Student: The target is a DNA-directed DNA polymerase from Microcystis aeruginosa.

Target sequence: MAFCQRGSPVIPNLAQSAFQMADSLRTGDAASTIEICRGLIQRNIHPLEILGALVAQCERWLKVRAALDAGKADRNEIAAFAGIANPNQIYYLSQEVASLEFKHLSGFLVALHDLQHQCKRGLERERLPLKLAVLASFRGS

Starting binder: MDDSTSAFELIAKAIELLRAAAWRLATPEYDDDTGRLLGAYEPLADAYASGAPRSDFRDAYRRLRAVFREFDRRYWR

Predicted structure:
């Protein structure tokens, strides 16, 4: 609401858009990945902020996947391990990673960090949506 | 590294180390150091995913930790 009253275009909540984009990456939805990422870039959100938000979500998935692989079942324990304030999120995160392997999620994390590096070395911001869409396509079915 | 620390706890620490170092190395003056960091992380993640012997996992963690300590000493202190 505050952004609507400052004479500038409404800027979407980065955290909310990052959750939606990360979900499209997880499910292999390259088209949604491109659309969301392009929208953020058109609103002048810095590529490093976009990637930082995706890294944060991927870390949550990876930590939850690791906890499940280790046989942990207590939501409070998993939430503390993953740095998640609300243990109720563990139910949803567990479902989201249920069909994903730790190695695959780790590969996502590595790719996102590599894209951060590419952006700092001059990757044109307009190319980030396609780079992320390629990453989503490796998950797609 | 503490021999009582589980592989689960070590992988969590590795993920935190990766993010902390990668964020700080994400400036132009840290050319190629990101590749060294990711190259140290990947063997550790592979060891965790494959259920490697604890000694191999611990050795991979120590290598990642050494890379982090080098960057901390060189860039961030």
């Amino acid at each position: 609401m505050a952004f609507c009253q400052r004479g500038s275009p409404v800027i979407p909540n980065l955290a909310q858009s990052a959750f939606q984009m990360a979900d499209s990456l997880r499910t292999g939805d390259a088209a949604s990945t491109i659309e969301i990422c392009r929208g953020l870039i058109q609103r002048n959100i810095h590529p490093l902020e976009i990637l930082g938000a995706l890294v944060a979500q991927c870390e949550r998935w990876l930590k939850v996947r690791a906890a499940l692989d280790a046989g942990k079942a207590d939501r409070n324990e998993i939430a503390a391990f993953a740095g998640i304030a609300n243990p109720n999120q563990i139910y949803y995160l567990s479902q989201e990673v249920a069909s994903l392997e730790f190695k695959h999620l780790s590969g996502f994390l590595v790719a996102l960090h590599d894209l951060q590096h590419q952006c700092k070395r001059g990757l044109e911001r307009e190319r980030l949506p396609l780079k992320l869409a390629v990453l989503a396509s490796f998950r797609g079915s | 590294m503490d021999d009582s620390t589980s592989a689960f706890e070590l992988i969590a620490k590795a993920i935190e180390l990766l993010r902390a170092a990668a964020w700080r190395l994400a400036t132009p003056e840290y050319d190629d150091d990101t590749g060294r960091l990711l190259g140290a992380y990947e063997p550790l993640a592979d060891a965790y995913a494959s259920g490697a012997p604890r000694s191999d996992f611990r050795d991979a963690y120590r290598r990642l930790r050494a890379v982090f300590r080098e960057f901390d000493r060189r860039y961030w202190r």

All structures and binding effects here are model predictions, so experiments might show something different.

What does Ala45Val do in the binder's second helix?

Tutor: It is predicted to destabilize the complex. Ala45 only grazes the target's Phe102 and Ser106, and valine leaves no reliable binding pose, perhaps because its branched side chain lacks room.

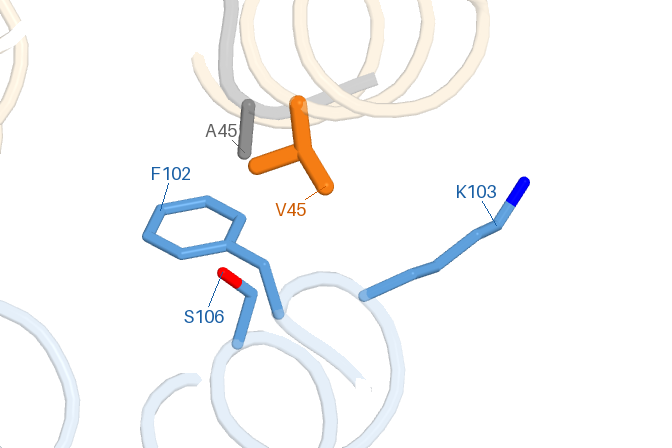
Ala45Val near target Phe102, Lys103 and Ser106, with the old side chain gray, the new one orange and target residues blue. Here and below, any dashes link polar atoms that lie close in one sampled model; the discussion ignores those that don't recur across predictions.

Student: And Trp23Asn, in the first helix?

Tutor: This mutation is predicted to stabilize the complex and enters the parent sequence. Tryptophan brushes the target's Gln116 and Lys120. Asparagine makes no lasting contact, but binder residues 22 and 25 gain backbone hydrogen bonds to Lys120, so removing the ring may let this segment settle closer.

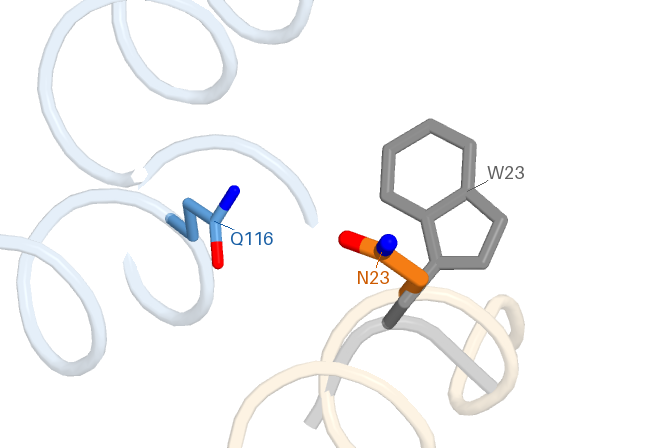
Trp23Asn beside target Gln116.

Student: What about Arg19Asn, in the first helix, with Ala45Phe?

Tutor: Strong destabilization is predicted, with no dependable pose. Arg19 packs against the target's Glu59 and forms a salt bridge that short, neutral asparagine cannot reproduce. Phenylalanine may also crowd position 45, so either mutation could be responsible.

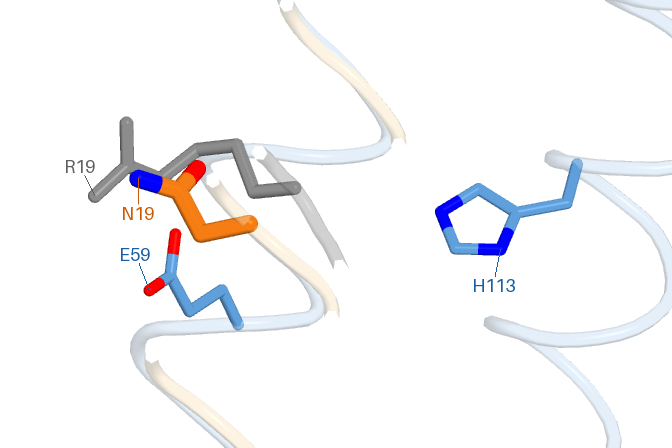
Arg19Asn with target Glu59 and His113.

Student: How do Phe8Leu, Thr27Ala and Tyr48Phe fare together?

Tutor: Predicted stability is essentially unchanged, so the parent stays. In the first helix, Leu8 covers the same target patch as phenylalanine: Ala66, Ala67, Ala70, Lys72 and Phe81. In the second, Phe48 loses tyrosine's hydrogen bond to the Ala66 backbone but still rests against Ala66 and Phe102. Loop position 27 makes no persistent contact either way.

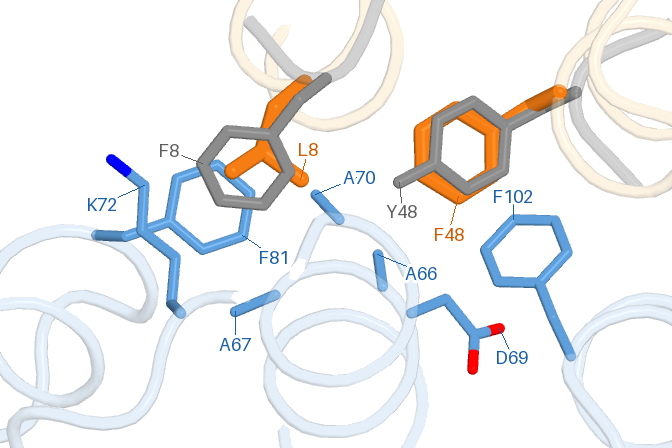
Phe8Leu and Tyr48Phe around target Ala66, Ala70, Phe81 and Phe102.

Student: Suppose Thr27Ala comes with Ala22Ser and Asp32Ser?

Tutor: That variant is predicted to stabilize the complex and becomes the parent. Ser22, in the first helix, keeps alanine's packing against the target's His113 and adds a hydrogen bond to it. Positions 27 and 32 form no stable contacts, which makes Ser22 the likeliest contributor, though it is not isolated.

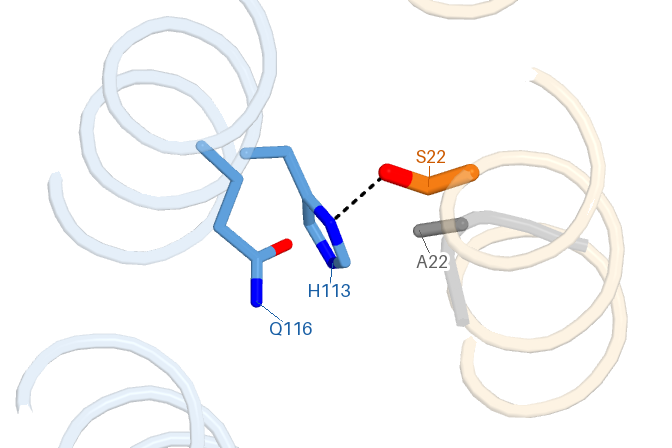
Ala22Ser beside target His113 and Gln116.

Student: What happens with Ile11Asn, in the first helix?

Tutor: The complex is predicted to be greatly destabilized. Both residues touch the target's Phe102, but a polar amide is probably a poor partner for that hydrophobic ring. Binder Tyr41 also loses its hydrogen bond to target Ser106.

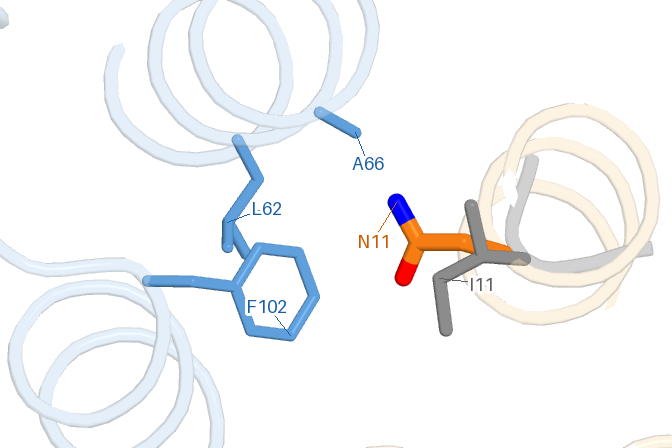
Ile11Asn near target Leu62, Ala66 and Phe102.

Student: And Arg19Tyr, Ala26Glu and Ala45His?

Tutor: They are predicted to destabilize the complex severely, leaving no trustworthy pose. Tyrosine lacks the charge to pair with the target's Glu59, and histidine again enlarges position 45. Loop residue Ala26 only skims target Lys120, and glutamate's effect there cannot be separated out.

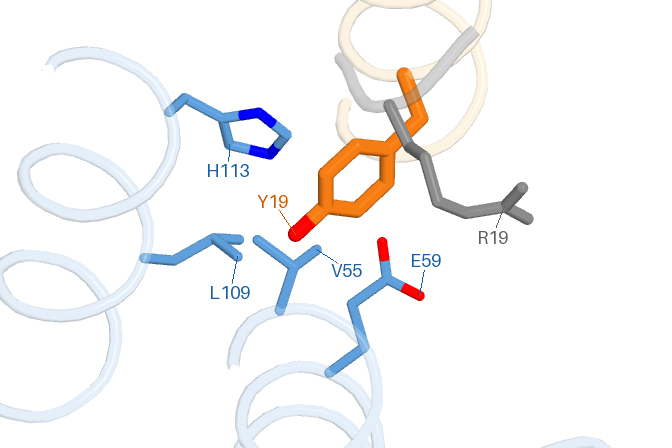
Arg19Tyr overlaid on the parent's pose, near target Val55, Glu59 and His113.

Student: What of Glu16Asp, Leu18Glu and Tyr41Leu?

Tutor: A large destabilization is predicted, and the pose becomes uncertain. In the first helix, Glu16 pairs with the target's Lys63, while Leu18 lies against Leu109 and His113. In the second, Tyr41 contacts target Ser106 and Val110. Burying a charge at position 18 looks costly, though shortening the other two could also matter.

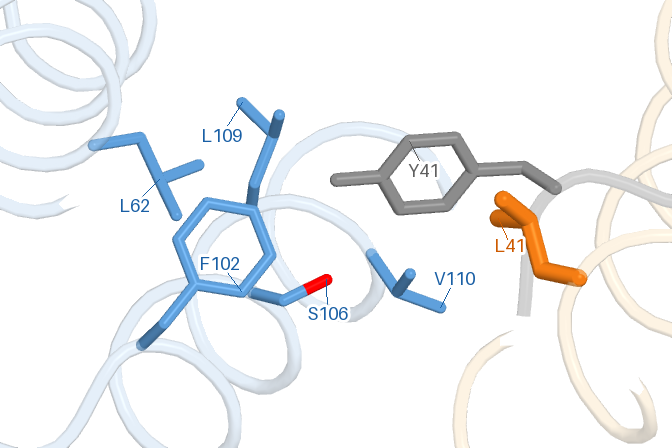
Tyr41Leu superimposed on the parent's pose, near target Phe102, Ser106 and Val110.

Student: How about Phe8Leu, Ile15Lys and Asp46Glu?

Tutor: These are predicted to destabilize the complex sharply, with no convincing pose. Ile15, in the first helix, nestles against the target's Glu59, Leu62 and Lys63, where lysine would put a charge into close packing. Leu8 appears tolerated in an earlier variant, so I suspect Lys15, although lengthening Asp46 might disturb its salt bridge to target Lys103.

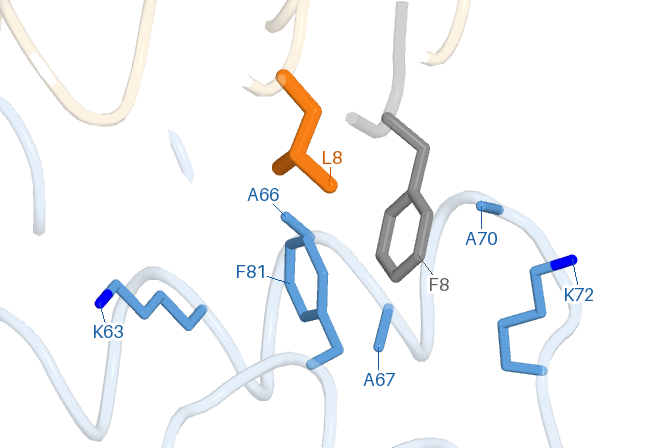
Phe8Leu placed on the parent's pose, near target Ala66, Ala70 and Phe81.

Student: What do Glu29Ser and Tyr48Phe do?

Tutor: The pair is predicted to stabilize the complex, and both are kept. Loop residue 29 goes from no regular contact to lightly touching the target's Arg121, while binder Asp31 stops packing there. Phe48 again retains the ring's packing without the hydrogen bond. These contacts do not explain the gain.

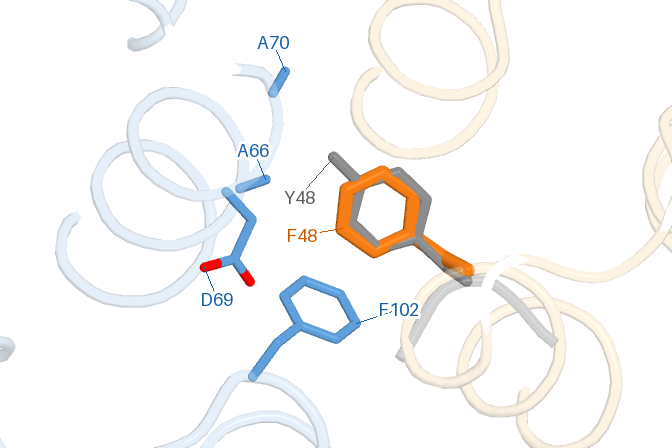
Tyr48Phe beside target Ala66, Asp69, Ala70 and Phe102.

Student: And Phe8Leu with Ile11Val and Tyr41Phe?

Tutor: Stabilization is predicted, making this the new parent. Leu8 holds its patch, Val11 still meets the target's Phe102, and Phe41 stays on Val110. The hydrogen bond to target Ser106 disappears, as does binder Glu16's salt bridge to Lys63. Slightly smaller nonpolar side chains may fit better, but no single mutation can be credited.

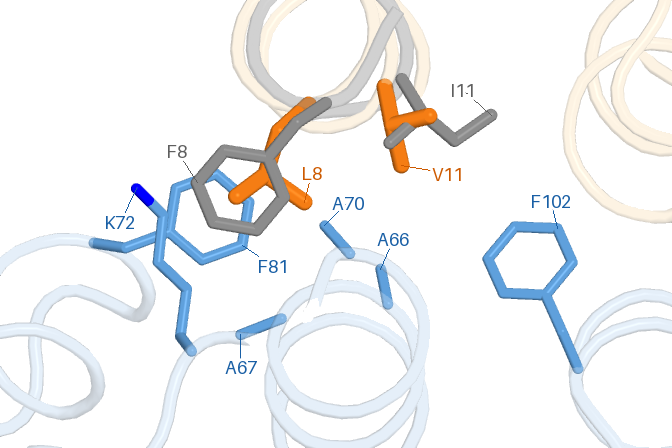
Phe8Leu and Ile11Val near target Ala66, Phe81 and Phe102.

Student: What about Leu8Ile, Ala12Val and Arg19Val, all in the first helix?

Tutor: They are predicted to destabilize the complex substantially. Ile8 loses the target's Lys72, residue 12 shifts from Phe81 to Lys63, and Val19 trades the salt bridge for packing on Val55 and Glu59. All three new residues branch at the beta carbon, which may also weaken the helix.

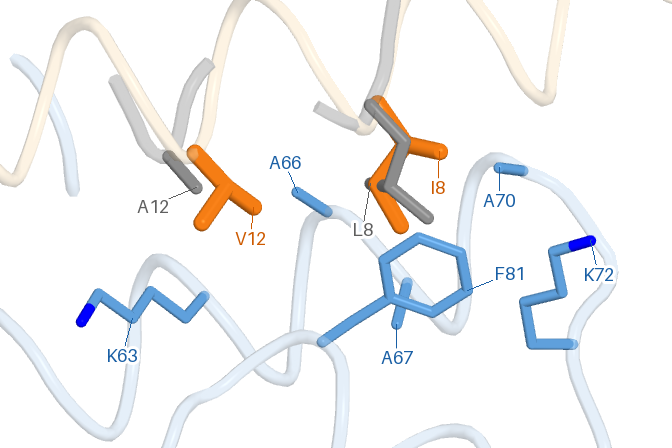
Leu8Ile and Ala12Val near target Lys63, Lys72 and Phe81.

Student: How does Leu18Tyr with Ala27Arg turn out?

Tutor: The prediction is marked destabilization. Tyr18 keeps the target's His113 but touches Val110 instead of Leu109, and binder Leu38 and Glu42 lose packing, as though the ring displaces the second helix. Ala27 now rests against target Lys120, a contact arginine loses, possibly through charge repulsion.

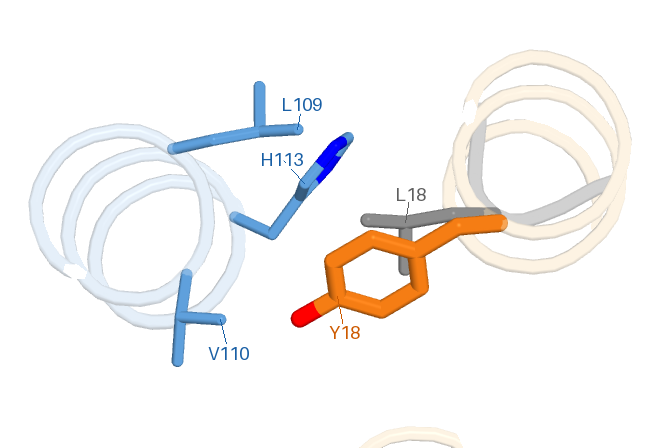
Leu18Tyr with target Leu109, Val110 and His113.

Student: And Leu8Val, Arg24Gln and Glu42Ile?

Tutor: This variant is predicted to destabilize the complex considerably. Valine no longer reaches the target's Ala67 or Lys72, suggesting it underfills the patch. Gln24 loses arginine's faint contact with target Lys120, while Ile42, in the second helix, packs on Val110 as glutamate does. Their individual effects are unresolved.

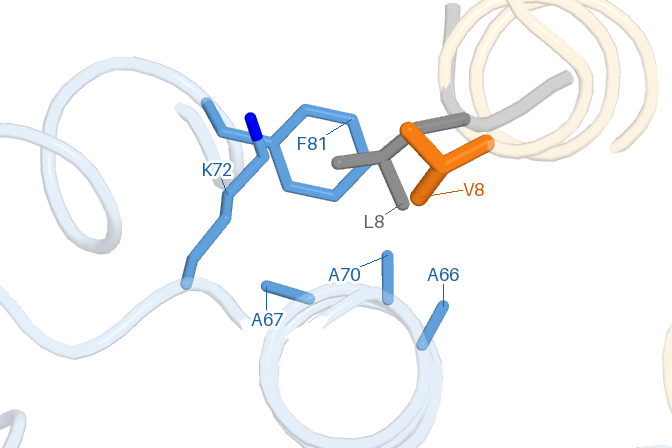
Leu8Val near target Ala67, Lys72 and Phe81.

Student: What does Leu18His do alone?

Tutor: By itself it is predicted to destabilize the complex heavily, and no credible pose remains. The site by the target's Leu109 and His113 seems to need leucine's nonpolar shape, consistent with the glutamate and tyrosine variants.

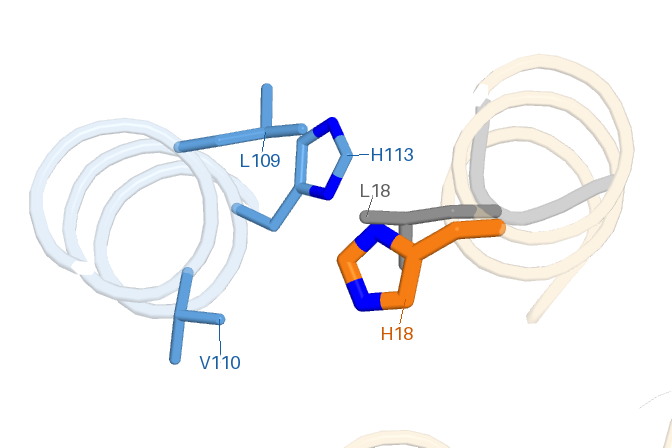
Leu18His beside target Leu109, Val110 and His113.

Student: What about Val11Ser, Arg19Ser and Ala45Phe?

Tutor: Major destabilization is predicted, again without a reliable pose. The variant puts a polar group where valine meets the target's Phe102, removes the charge pairing with Glu59, and enlarges binder position 45. Any of these might suffice.

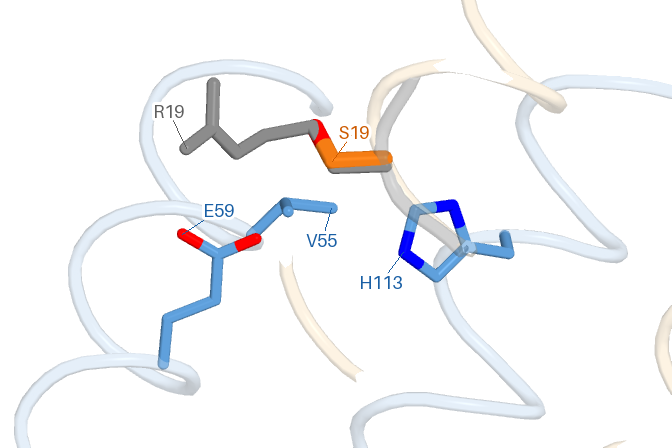
Arg19Ser overlaid on the parent's pose, near target Val55, Glu59 and His113.

Student: And Ser22Ala, Thr34His and Ser55Pro?

Tutor: Together they are predicted to destabilize the complex strongly. In this parent, Ser22 hydrogen-bonds to the target's His113, Gln116 and His117, and Thr34, in the second helix, to His117 and Arg121. The replacements lose all these bonds. Position 55 lies away from the interface, though proline could disturb the third helix.

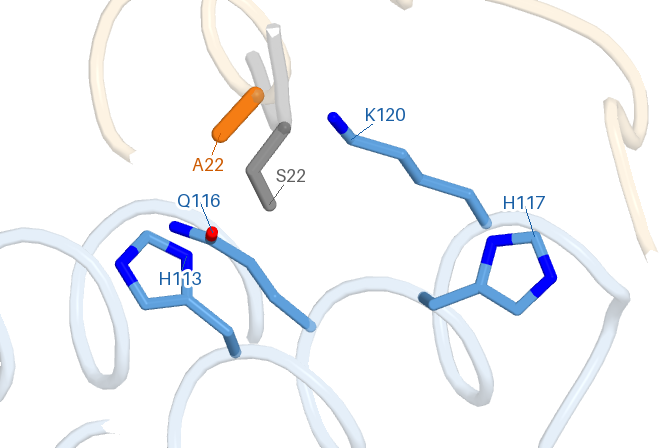
Ser22Ala with target His113, Gln116, His117 and Lys120.

Student: How do Glu9Val and Arg69Glu compare with the parent?

Tutor: Predicted stability hardly moves, and neither is kept. Position 9, in the first helix, merely grazes the target's Phe81 with either side chain, and position 69, in the third, makes no sustained contact.

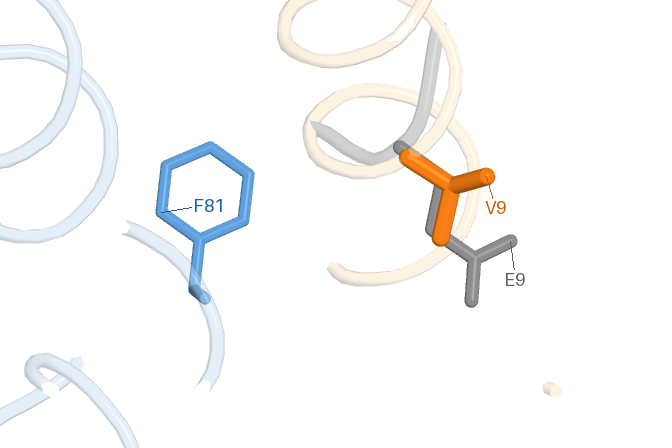
Glu9Val beside target Phe81.

Student: And Leu37Tyr, in the second helix?

Tutor: It is predicted to destabilize the complex. Leucine's light touch on the target's His117 vanishes, along with a backbone hydrogen bond between binder Asn23 and target Lys120. The larger ring may unsettle that end of the interface.

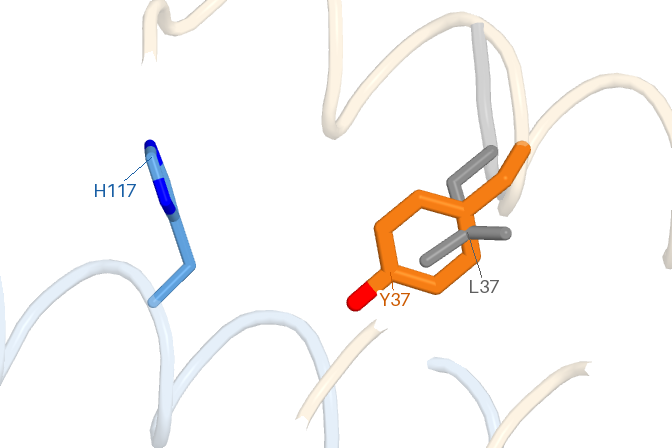
Leu37Tyr near target His117.

Student: Which design is best overall, and what does this target want?

Tutor: The best carries Phe8Leu, Ile11Val, Ala22Ser, Trp23Asn, Thr27Ala, Glu29Ser, Asp32Ser, Tyr41Phe and Tyr48Phe. It is predicted to form a far more stable complex than the starting binder, with a confidently modelled interface.

Final binder: MDDSTSALELVAKAIELLRAASNRLAAPSYDSDTGRLLGAFEPLADAFASGAPRSDFRDAYRRLRAVFREFDRRYWR

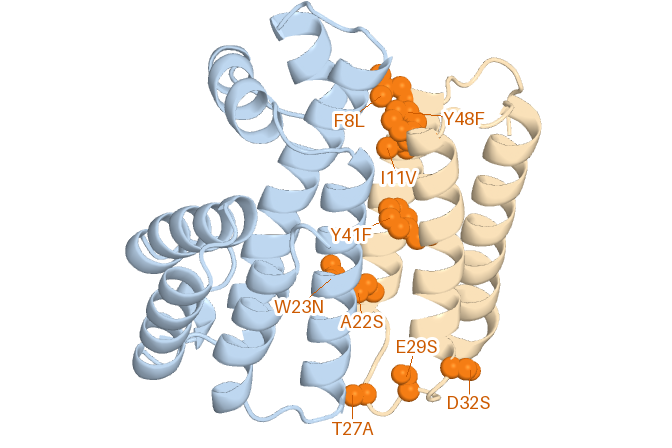
The whole final complex, with the target pale blue, the binder pale orange and side chains that differ from the start as orange spheres.

Tutor: The predictions favor closely fitted nonpolar side chains along the binder's first two helices: Leu8 on the target's Ala66 to Phe81 patch, Val11 and Phe48 on Phe102, Ile15 on Leu62, Leu18 on Leu109 and His113, and Leu38 and Phe41 on Val110. Tyrosine hydroxyls at binder positions 41 and 48 appear dispensable.

They also favor Arg19 opposite the target's Glu59, and small hydroxyl-bearing residues at binder positions 22 and 34 facing His113, His117 and their neighbors, though these preferences come from combined mutations. Asparagine is preferred over tryptophan at 23, where the nearby backbone bonds to target Lys120.

They disfavor polar residues at binder positions 11 and 18, enlarging Ala45, and tyrosine at 37. Less certainly, they argue against a charge at 15 and beta-branched residues at 8.